A protein surface that sets nonpolar side chains right beside lysine and arginine poses a chemical problem: a binder has to cover the greasy part without stranding the charges. The target here, a UPF0033 domain-containing protein from Gammaproteobacteria, offered such a site, mostly on helices.

Target sequence: MKRHNDKEYPPLSSEQASVAGIGHHADAQVDARGHRCPMPLLMAKRGLNGLETGQTLHLISTDAGSRRDFEIFAKQSGHELLQAVDVDDEFHFLLRKT

Starting nanobody: AVQLQASGGGFVQPGGSLRLSCAASGFTSSDIDEGWFRQAPGKEREFVSYIDDSGRLTYYEDSVKGRFTISRDNSKNTVYLQMNSLRAEDTATYYCAAFYDDDDADELELYWGQGTQVTVSS

Predicted structure:
Amino acid sequence: MKRHNDKEYPPLSSEQASVAGIGHHADAQVDARGHRCPMPLLMAKRGLNGLETGQTLHLISTDAGSRRDFEIFAKQSGHELLQAVDVDDEFHFLLRKT
Amino acid sequence: AVQLQASGGGFVQPGGSLRLSCAASGFTSSDIDEGWFRQAPGKEREFVSYIDDSGRLTYYEDSVKGRFTISRDNSKNTVYLQMNSLRAEDTATYYCAAFYDDDDADELELYWGQGTQVTVSS
Repeated sequence: MKRHNDKEYPPLSSEQASVAGIGHHADAQVDARGHRCPMPLLMAKRGLNGLETGQTLHLISTDAGSRRDFEIFAKQSGHELLQAVDVDDEFHFLLRKT
Repeated sequence: AVQLQASGGGFVQPGGSLRLSCAASGFTSSDIDEGWFRQAPGKEREFVSYIDDSGRLTYYEDSVKGRFTISRDNSKNTVYLQMNSLRAEDTATYYCAAFYDDDDADELELYWGQGTQVTVSS
């Protein structure tokens, strides 16, 4: 999927989740950095569709409106937004499939 | 293959209303999420609104919130964009799009319909 900018990002890893202060291990990770609305939301929905109820997804975005976007997403979808952490212009979300 | 037919564009005065329609074919009801984008001359195509396959998850770009409403009728495979309180800056070609998850490619794919012109001018 084509990013909006040409910036290269380091590979997403479980260590990045630790650095962001995400307090529990995610069952899946989705790298949405460099994408603009609505792509991070679609990528989250796709990632959650691949999980079982109770499993978690760690998503990272660089889109400035992402925190509000994922708060709305959780409310409307019924999935839980467990954590939201901002680290150096990168927005980390931990979502649980319900 | 998914095909999208956008319609409902036109010429209106500021403060007016239009309703755009995006009729989809090549699938029946579905897991297809859809959206509206717009492009003014000399500008990049920008996101306007999104609706998921169930119609429960909707999202709007900040500049259109409270004025535009996206909805869908899955029995007709049609998505609508109700545009109220139109402004000159809403003038653009409006495109509907489908977000298709190609299981064989393990990627999200984006399909575009033909655009419909919306012109808001006094």

Numbering runs sequentially along each chain, not by an antibody scheme. All structures and outcomes here were computed, and none was tested by experiment. Each candidate was made from the best design so far, called the reference, and compared with it.

## Candidate 1

We began in the binder's CDR3 loop with proline in place of Asp106, which held target Arg46 by a salt bridge and a backbone hydrogen bond. The ranking hardly moved. Proline only grazed Arg46, while binder Glu107 gained contact with target Met1, so the bridge seemed dispensable.

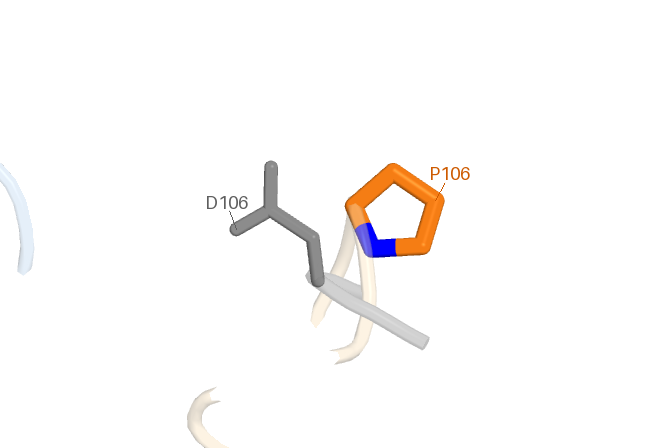
Proline in place of Asp106, with the old binder laid onto the new pose; close-ups show old side chains gray, new ones orange and any nearby target residues blue. Throughout, dashed lines are the polar contacts of just the one model drawn; the discussion ignores those that don't recur across predictions.

## Candidate 2

Next came tryptophan in place of Leu108, which lay against target Met1, Met39, Leu42, Met43 and Arg46. Predicted binding was about the same. Tryptophan kept Met39 and Leu42 and made a backbone-to-backbone hydrogen bond with Met1, perhaps offsetting the lost packing.

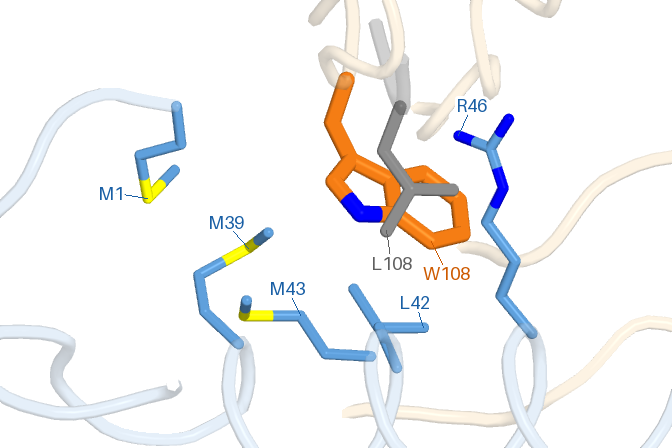
Tryptophan in place of Leu108, among target Met1, Met39, Leu42, Met43 and Arg46.

## Candidate 3

Glutamate in place of Asp106 and tyrosine in place of Leu108 changed both of those neighbors of target Arg46. The pair was computed to be neutral. Glutamate lost the bridge and tyrosine made the contacts tryptophan had, again suggesting that a ring added little.

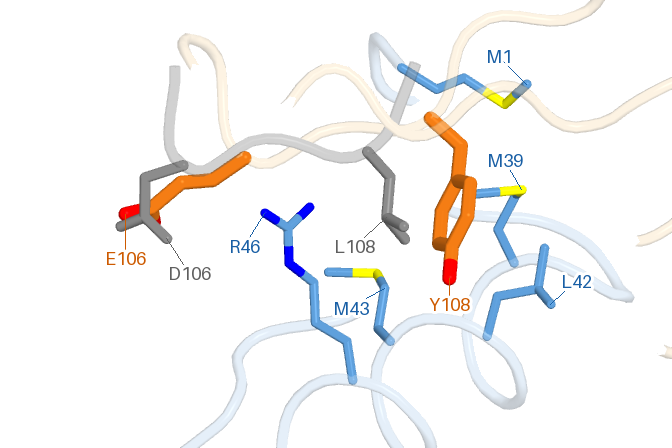
Tyrosine in place of Leu108 and glutamate in place of Asp106, near target Met39, Leu42 and Arg46.

## Candidate 4

This candidate had arginine in place of Tyr50, aspartate in place of Tyr59, and serine in place of both Asp101 and Leu108. The tyrosines had covered target residues including Pro38, Leu41, Leu42 and Ile72, while Asp101 bridged to Arg46 and Leu108 met the methionines.

It ranked far worse. No reliable pose emerged, so we can only suspect that too much nonpolar packing went at once.

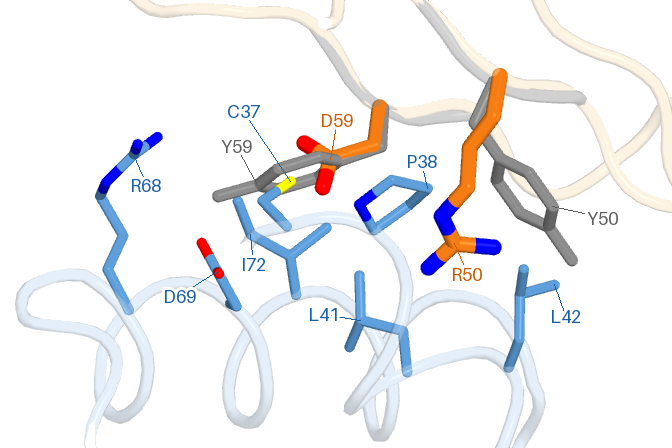
Aspartate in place of Tyr59 and arginine in place of Tyr50, laid onto the earlier pose near target Pro38, Leu41 and Asp69.

## Candidate 5

Isoleucine in place of Leu108 moved a branch point in the side chain facing the target's methionines. This was predicted to strengthen binding, and it became the reference. Isoleucine rested on target Met39, Leu42 and Arg46 and made the backbone bond to Met1. The aromatic variants had that bond too, so the advantage may have come from shape.

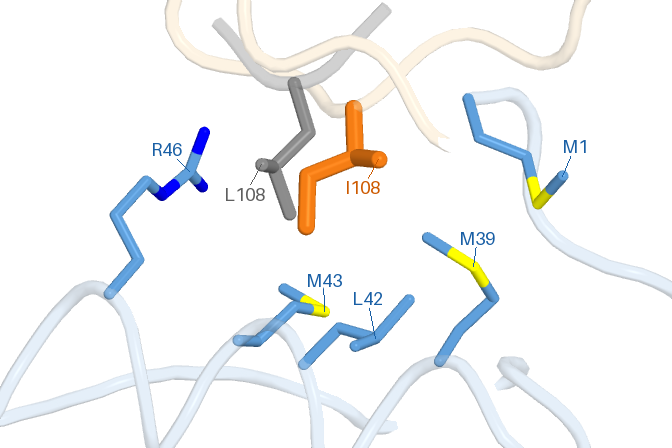
Isoleucine in place of Leu108, among target Met1, Met39, Leu42, Met43 and Arg46.

## Candidate 6

In CDR2, tyrosine went in place of Leu57, which touched target Phe73, Gln76 and Ser77. The result was a predicted loss. Tyrosine kept the two polar neighbors but lost Phe73, probably leucine's most useful partner.

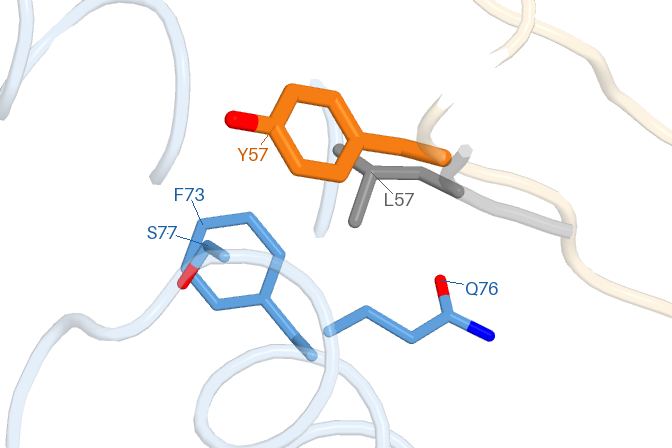
Tyrosine in place of Leu57, beside target Phe73, Gln76 and Ser77.

## Candidate 7

Here glycine stood in place of both Asp52 and Asp101, serine in place of Arg56, and lysine in place of Phe99. Asp52 and Arg56 had only brushed the target, but Phe99 covered its Pro38, Met39 and Leu42, and Asp101 paired with its Arg46.

The set was computed to be strongly unfavorable and gave no dependable pose. Putting a charge on a nonpolar patch was a plausible cause, though not an isolated one.

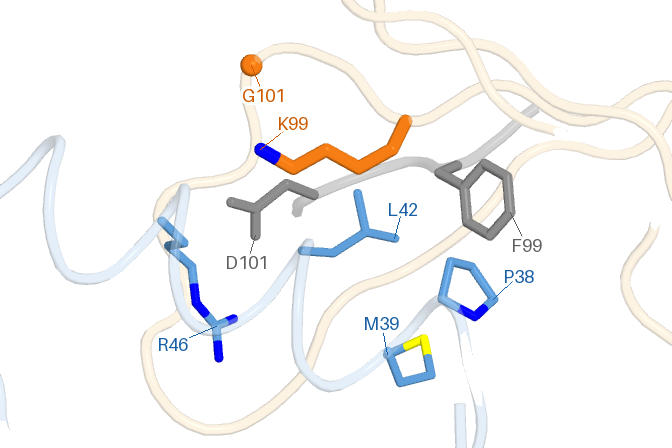
Lysine in place of Phe99 and glycine in place of Asp101, with target Pro38, Met39, Leu42 and Arg46.

## Candidate 8

Isoleucine in place of Phe99 offered target Pro38, Met39 and Leu42 a different nonpolar group. It was predicted to bind more weakly. Only the Leu42 contact survived, suggesting that the ring's breadth was needed to span the patch.

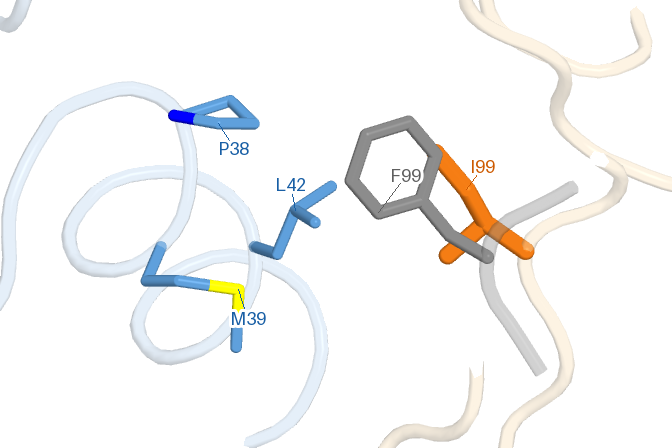
Isoleucine in place of Phe99, facing target Pro38, Met39 and Leu42.

## Candidate 9

Serine in place of Asp52 and valine in place of Ala105 altered residues that skimmed target Lys45 and Arg46, respectively. The candidate ranked level with the reference. Serine stayed marginal, valine made no lasting contact, and binder Leu57 reached Lys45. Apparently little was at stake.

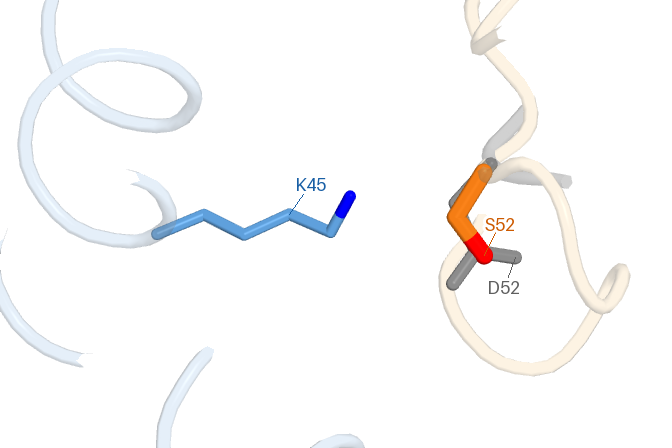
Serine in place of Asp52, near target Lys45.

## Candidate 10

Lysine went in place of Arg56, which scarcely reached target Gln76. No real change was predicted. Lysine kept the charge and the glancing contact, which probably explains why.

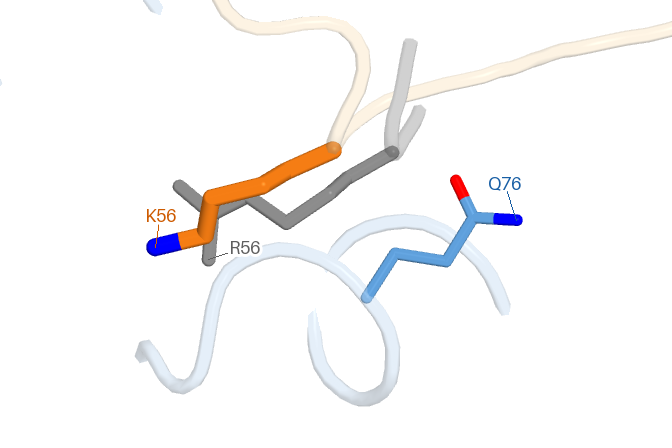
Lysine in place of Arg56, near target Gln76.

## Candidate 11

In CDR1, serine went in place of Asp33, a salt-bridge partner of target Lys45. This was predicted to weaken binding. Serine merely brushed target Leu42, and the missing charge pair was the likely cost.

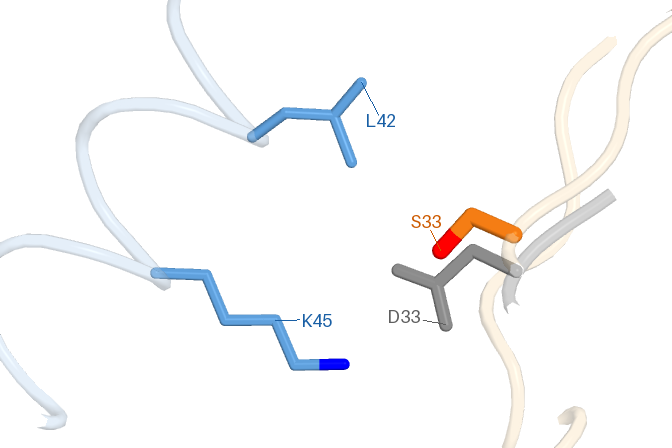
Serine in place of Asp33, beside target Leu42 and Lys45.

## Candidate 12

Lysine in place of Arg56 returned, now with glutamine in place of Leu57, the residue lying on target Phe73, Gln76 and Ser77. The pair ranked worse. Glutamine retained only Gln76. Since the lysine alone had been neutral, losing leucine's packing was probably responsible.

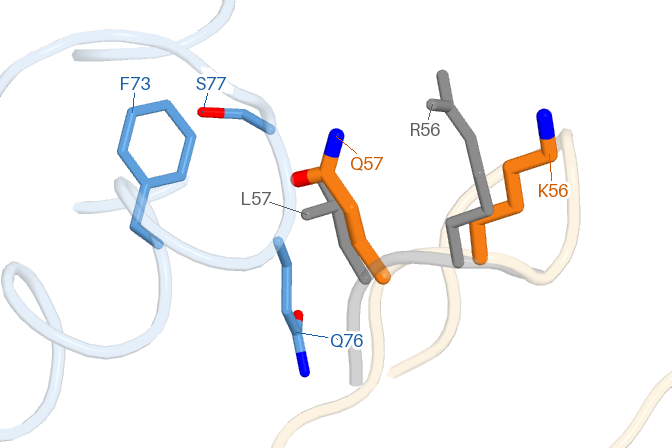
Glutamine in place of Leu57 and lysine in place of Arg56, by target Phe73, Gln76 and Ser77.

## Candidate 13

Proline went in place of Asp103, a CDR3 residue with no persistent target contact. The mutation was computed to be favorable and joined the reference. Proline made no steady contact either, so contacts did not explain this; it may have stiffened the loop or eased repulsion in an acidic stretch.

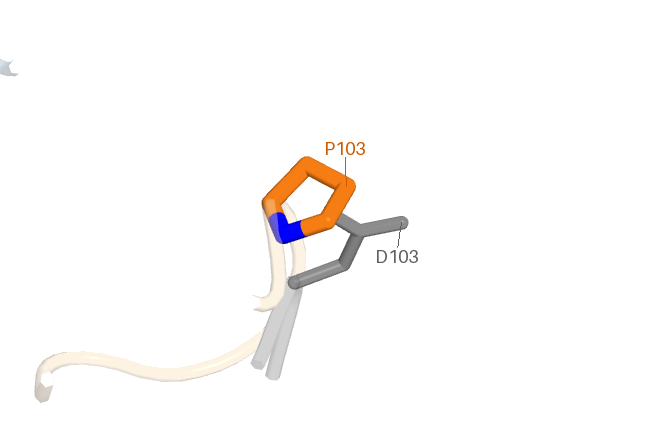
Proline in place of Asp103, with no target residue close enough to draw.

## Candidate 14

Tryptophan went in place of both Ala105, whose backbone bonded to target Arg46, and Leu110, which touched target Met1. Weaker binding was predicted. The backbone bond survived, and Trp110 settled on target Pro38, Met39 and Leu42. However, binder Phe99 lost Pro38 and Met39, and binder Leu57 lost target Ser77. The new ring may have competed for a patch already covered.

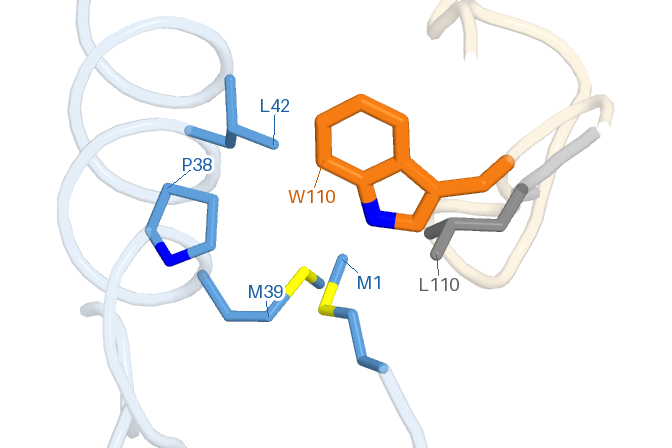
Tryptophan in place of Leu110, with target Met1, Pro38, Met39 and Leu42.

## Candidate 15

Asparagine went in place of both Asp53, by then only grazing target Lys45, and Ser54, which had no steady partner. This brought a predicted gain, and both were carried forward. Asn53 hydrogen-bonded to Lys45, while binder Arg56 gained bonds to the backbone of target Gln76 and Ser77. CDR2 may have settled more closely, though neither mutation could be credited alone.

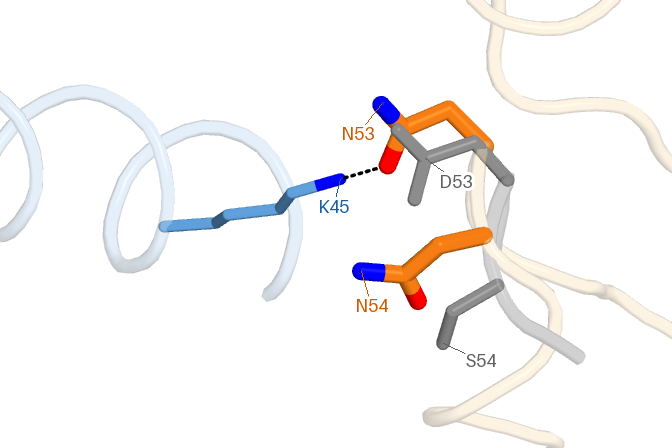
Asparagine in place of both Asp53 and Ser54, near target Lys45.

## Candidate 16

This candidate combined asparagine in place of Asp31, isoleucine in place of Tyr59, leucine in place of Ala105 and threonine in place of Leu110. Asp31 had no stable contact, whereas Tyr59 now lay on target Leu41, Ile72 and Phe73. Ala105 bonded to target Arg46, and Leu110 touched target Met1.

It was predicted to bind more tightly and became the reference. Ile59 sat against target Asp69 and Ile72, while the other new residues touched little. Binder Tyr50 gained target Leu41 and a hydrogen bond to Lys45, and binder Arg45 made a backbone bond to target Arg36. Binder Asp52 and Asn53 lost their bonds to Lys45, and Arg56 its bond to Gln76. The benefit may have come from this broad rearrangement.

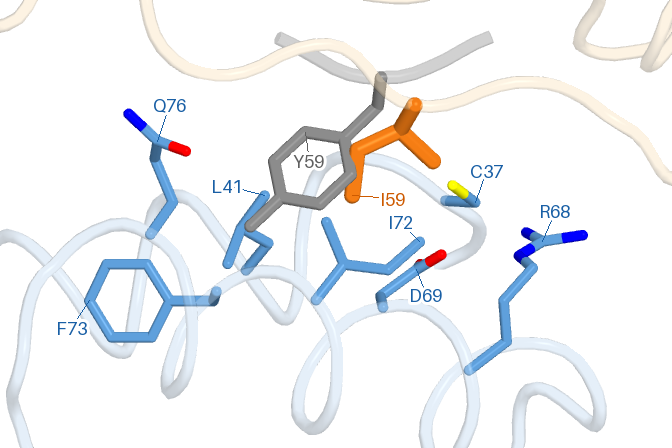
Isoleucine in place of Tyr59, near target Leu41, Asp69, Ile72 and Phe73.

## Candidate 17

Tyrosine went in place of Asp106, still bridged to target Arg46. The computed effect was negligible. The backbone bond to Arg46 remained, though the bridge went, as did binder Tyr60's bond to target Arg68. Once more, this charge looked optional.

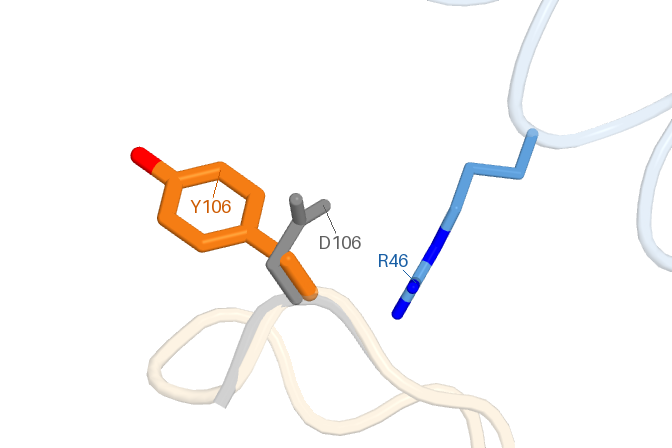
Tyrosine in place of Asp106, beside target Arg46.

## Candidate 18

Glutamate went in place of both Asp33 and Asp106, methionine in place of Ile59, and leucine in place of Ile108. The aspartates had bridged to target Lys45 and Arg46, Ile59 touched target Asp69 and Ile72, and Ile108 covered Leu42 and three methionines.

The predicted loss was large. Glu33 kept its bridge but Glu106 did not, Met59 traded Ile72 for Leu41, and Leu108 lacked Met1 and Met43. The binder's framework lost bonds to target Arg36 and Arg68, and its Lys65 approached the like-charged Arg68. Several conservative mutations may together have unseated the interface.

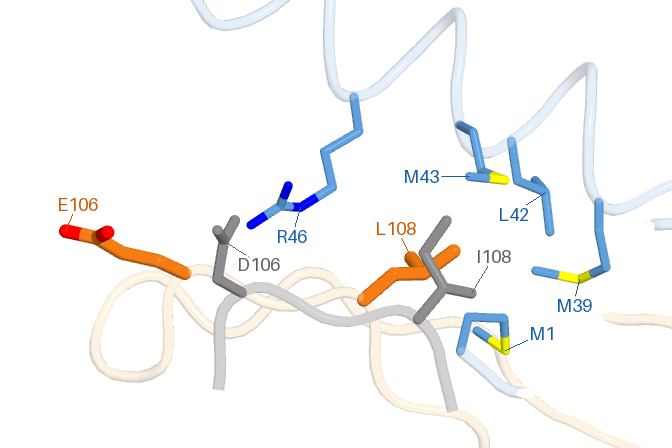
Leucine in place of Ile108 and glutamate in place of Asp106, near target Met1, Met43 and Arg46.

## What the predictions favored

Candidate 16 was the best overall and ranked far better than the start. It carried Asn31, Asn53, Asn54, Ile59, Pro103, Leu105, Ile108 and Thr110.

Final sequence: AVQLQASGGGFVQPGGSLRLSCAASGFTSSNIDEGWFRQAPGKEREFVSYIDNNGRLTIYEDSVKGRFTISRDNSKNTVYLQMNSLRAEDTATYYCAAFYDDPDLDEIETYWGQGTQVTVSS

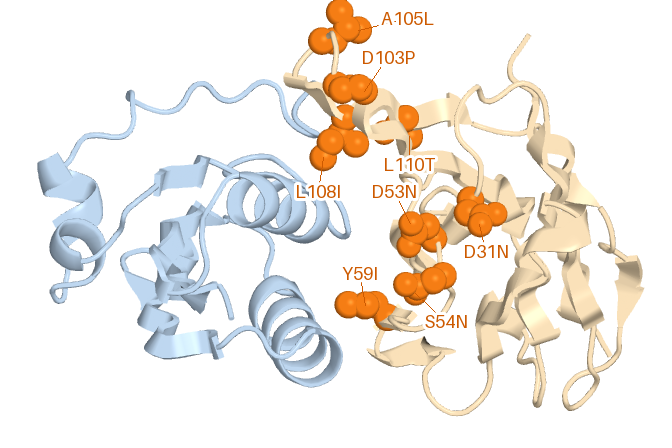
The final complex, target pale blue and binder pale orange, with mutated side chains as orange spheres.

The predictions favored a fitted nonpolar center. Binder Phe99 spread its ring over target Pro38, Met39 and Leu42, alongside binder Phe47 and Tyr50. Isoleucine did best at 108, against the target's methionines, and leucine at 57, against its Phe73. Position 59 accommodated tyrosine or isoleucine against target Ile72.

Around that center, they favored an acid at binder position 33 for target Lys45. Binder Asp101 paired with target Arg46, and Glu61 and Asp62 with target Arg68, though these were never tested singly. The acid at 106 was replaceable, and proline at 103 helped without steady contact.

They argued against shrinking Phe99 or crowding it with another ring, putting tyrosine or glutamine at 57, and swapping central nonpolar residues for charged ones.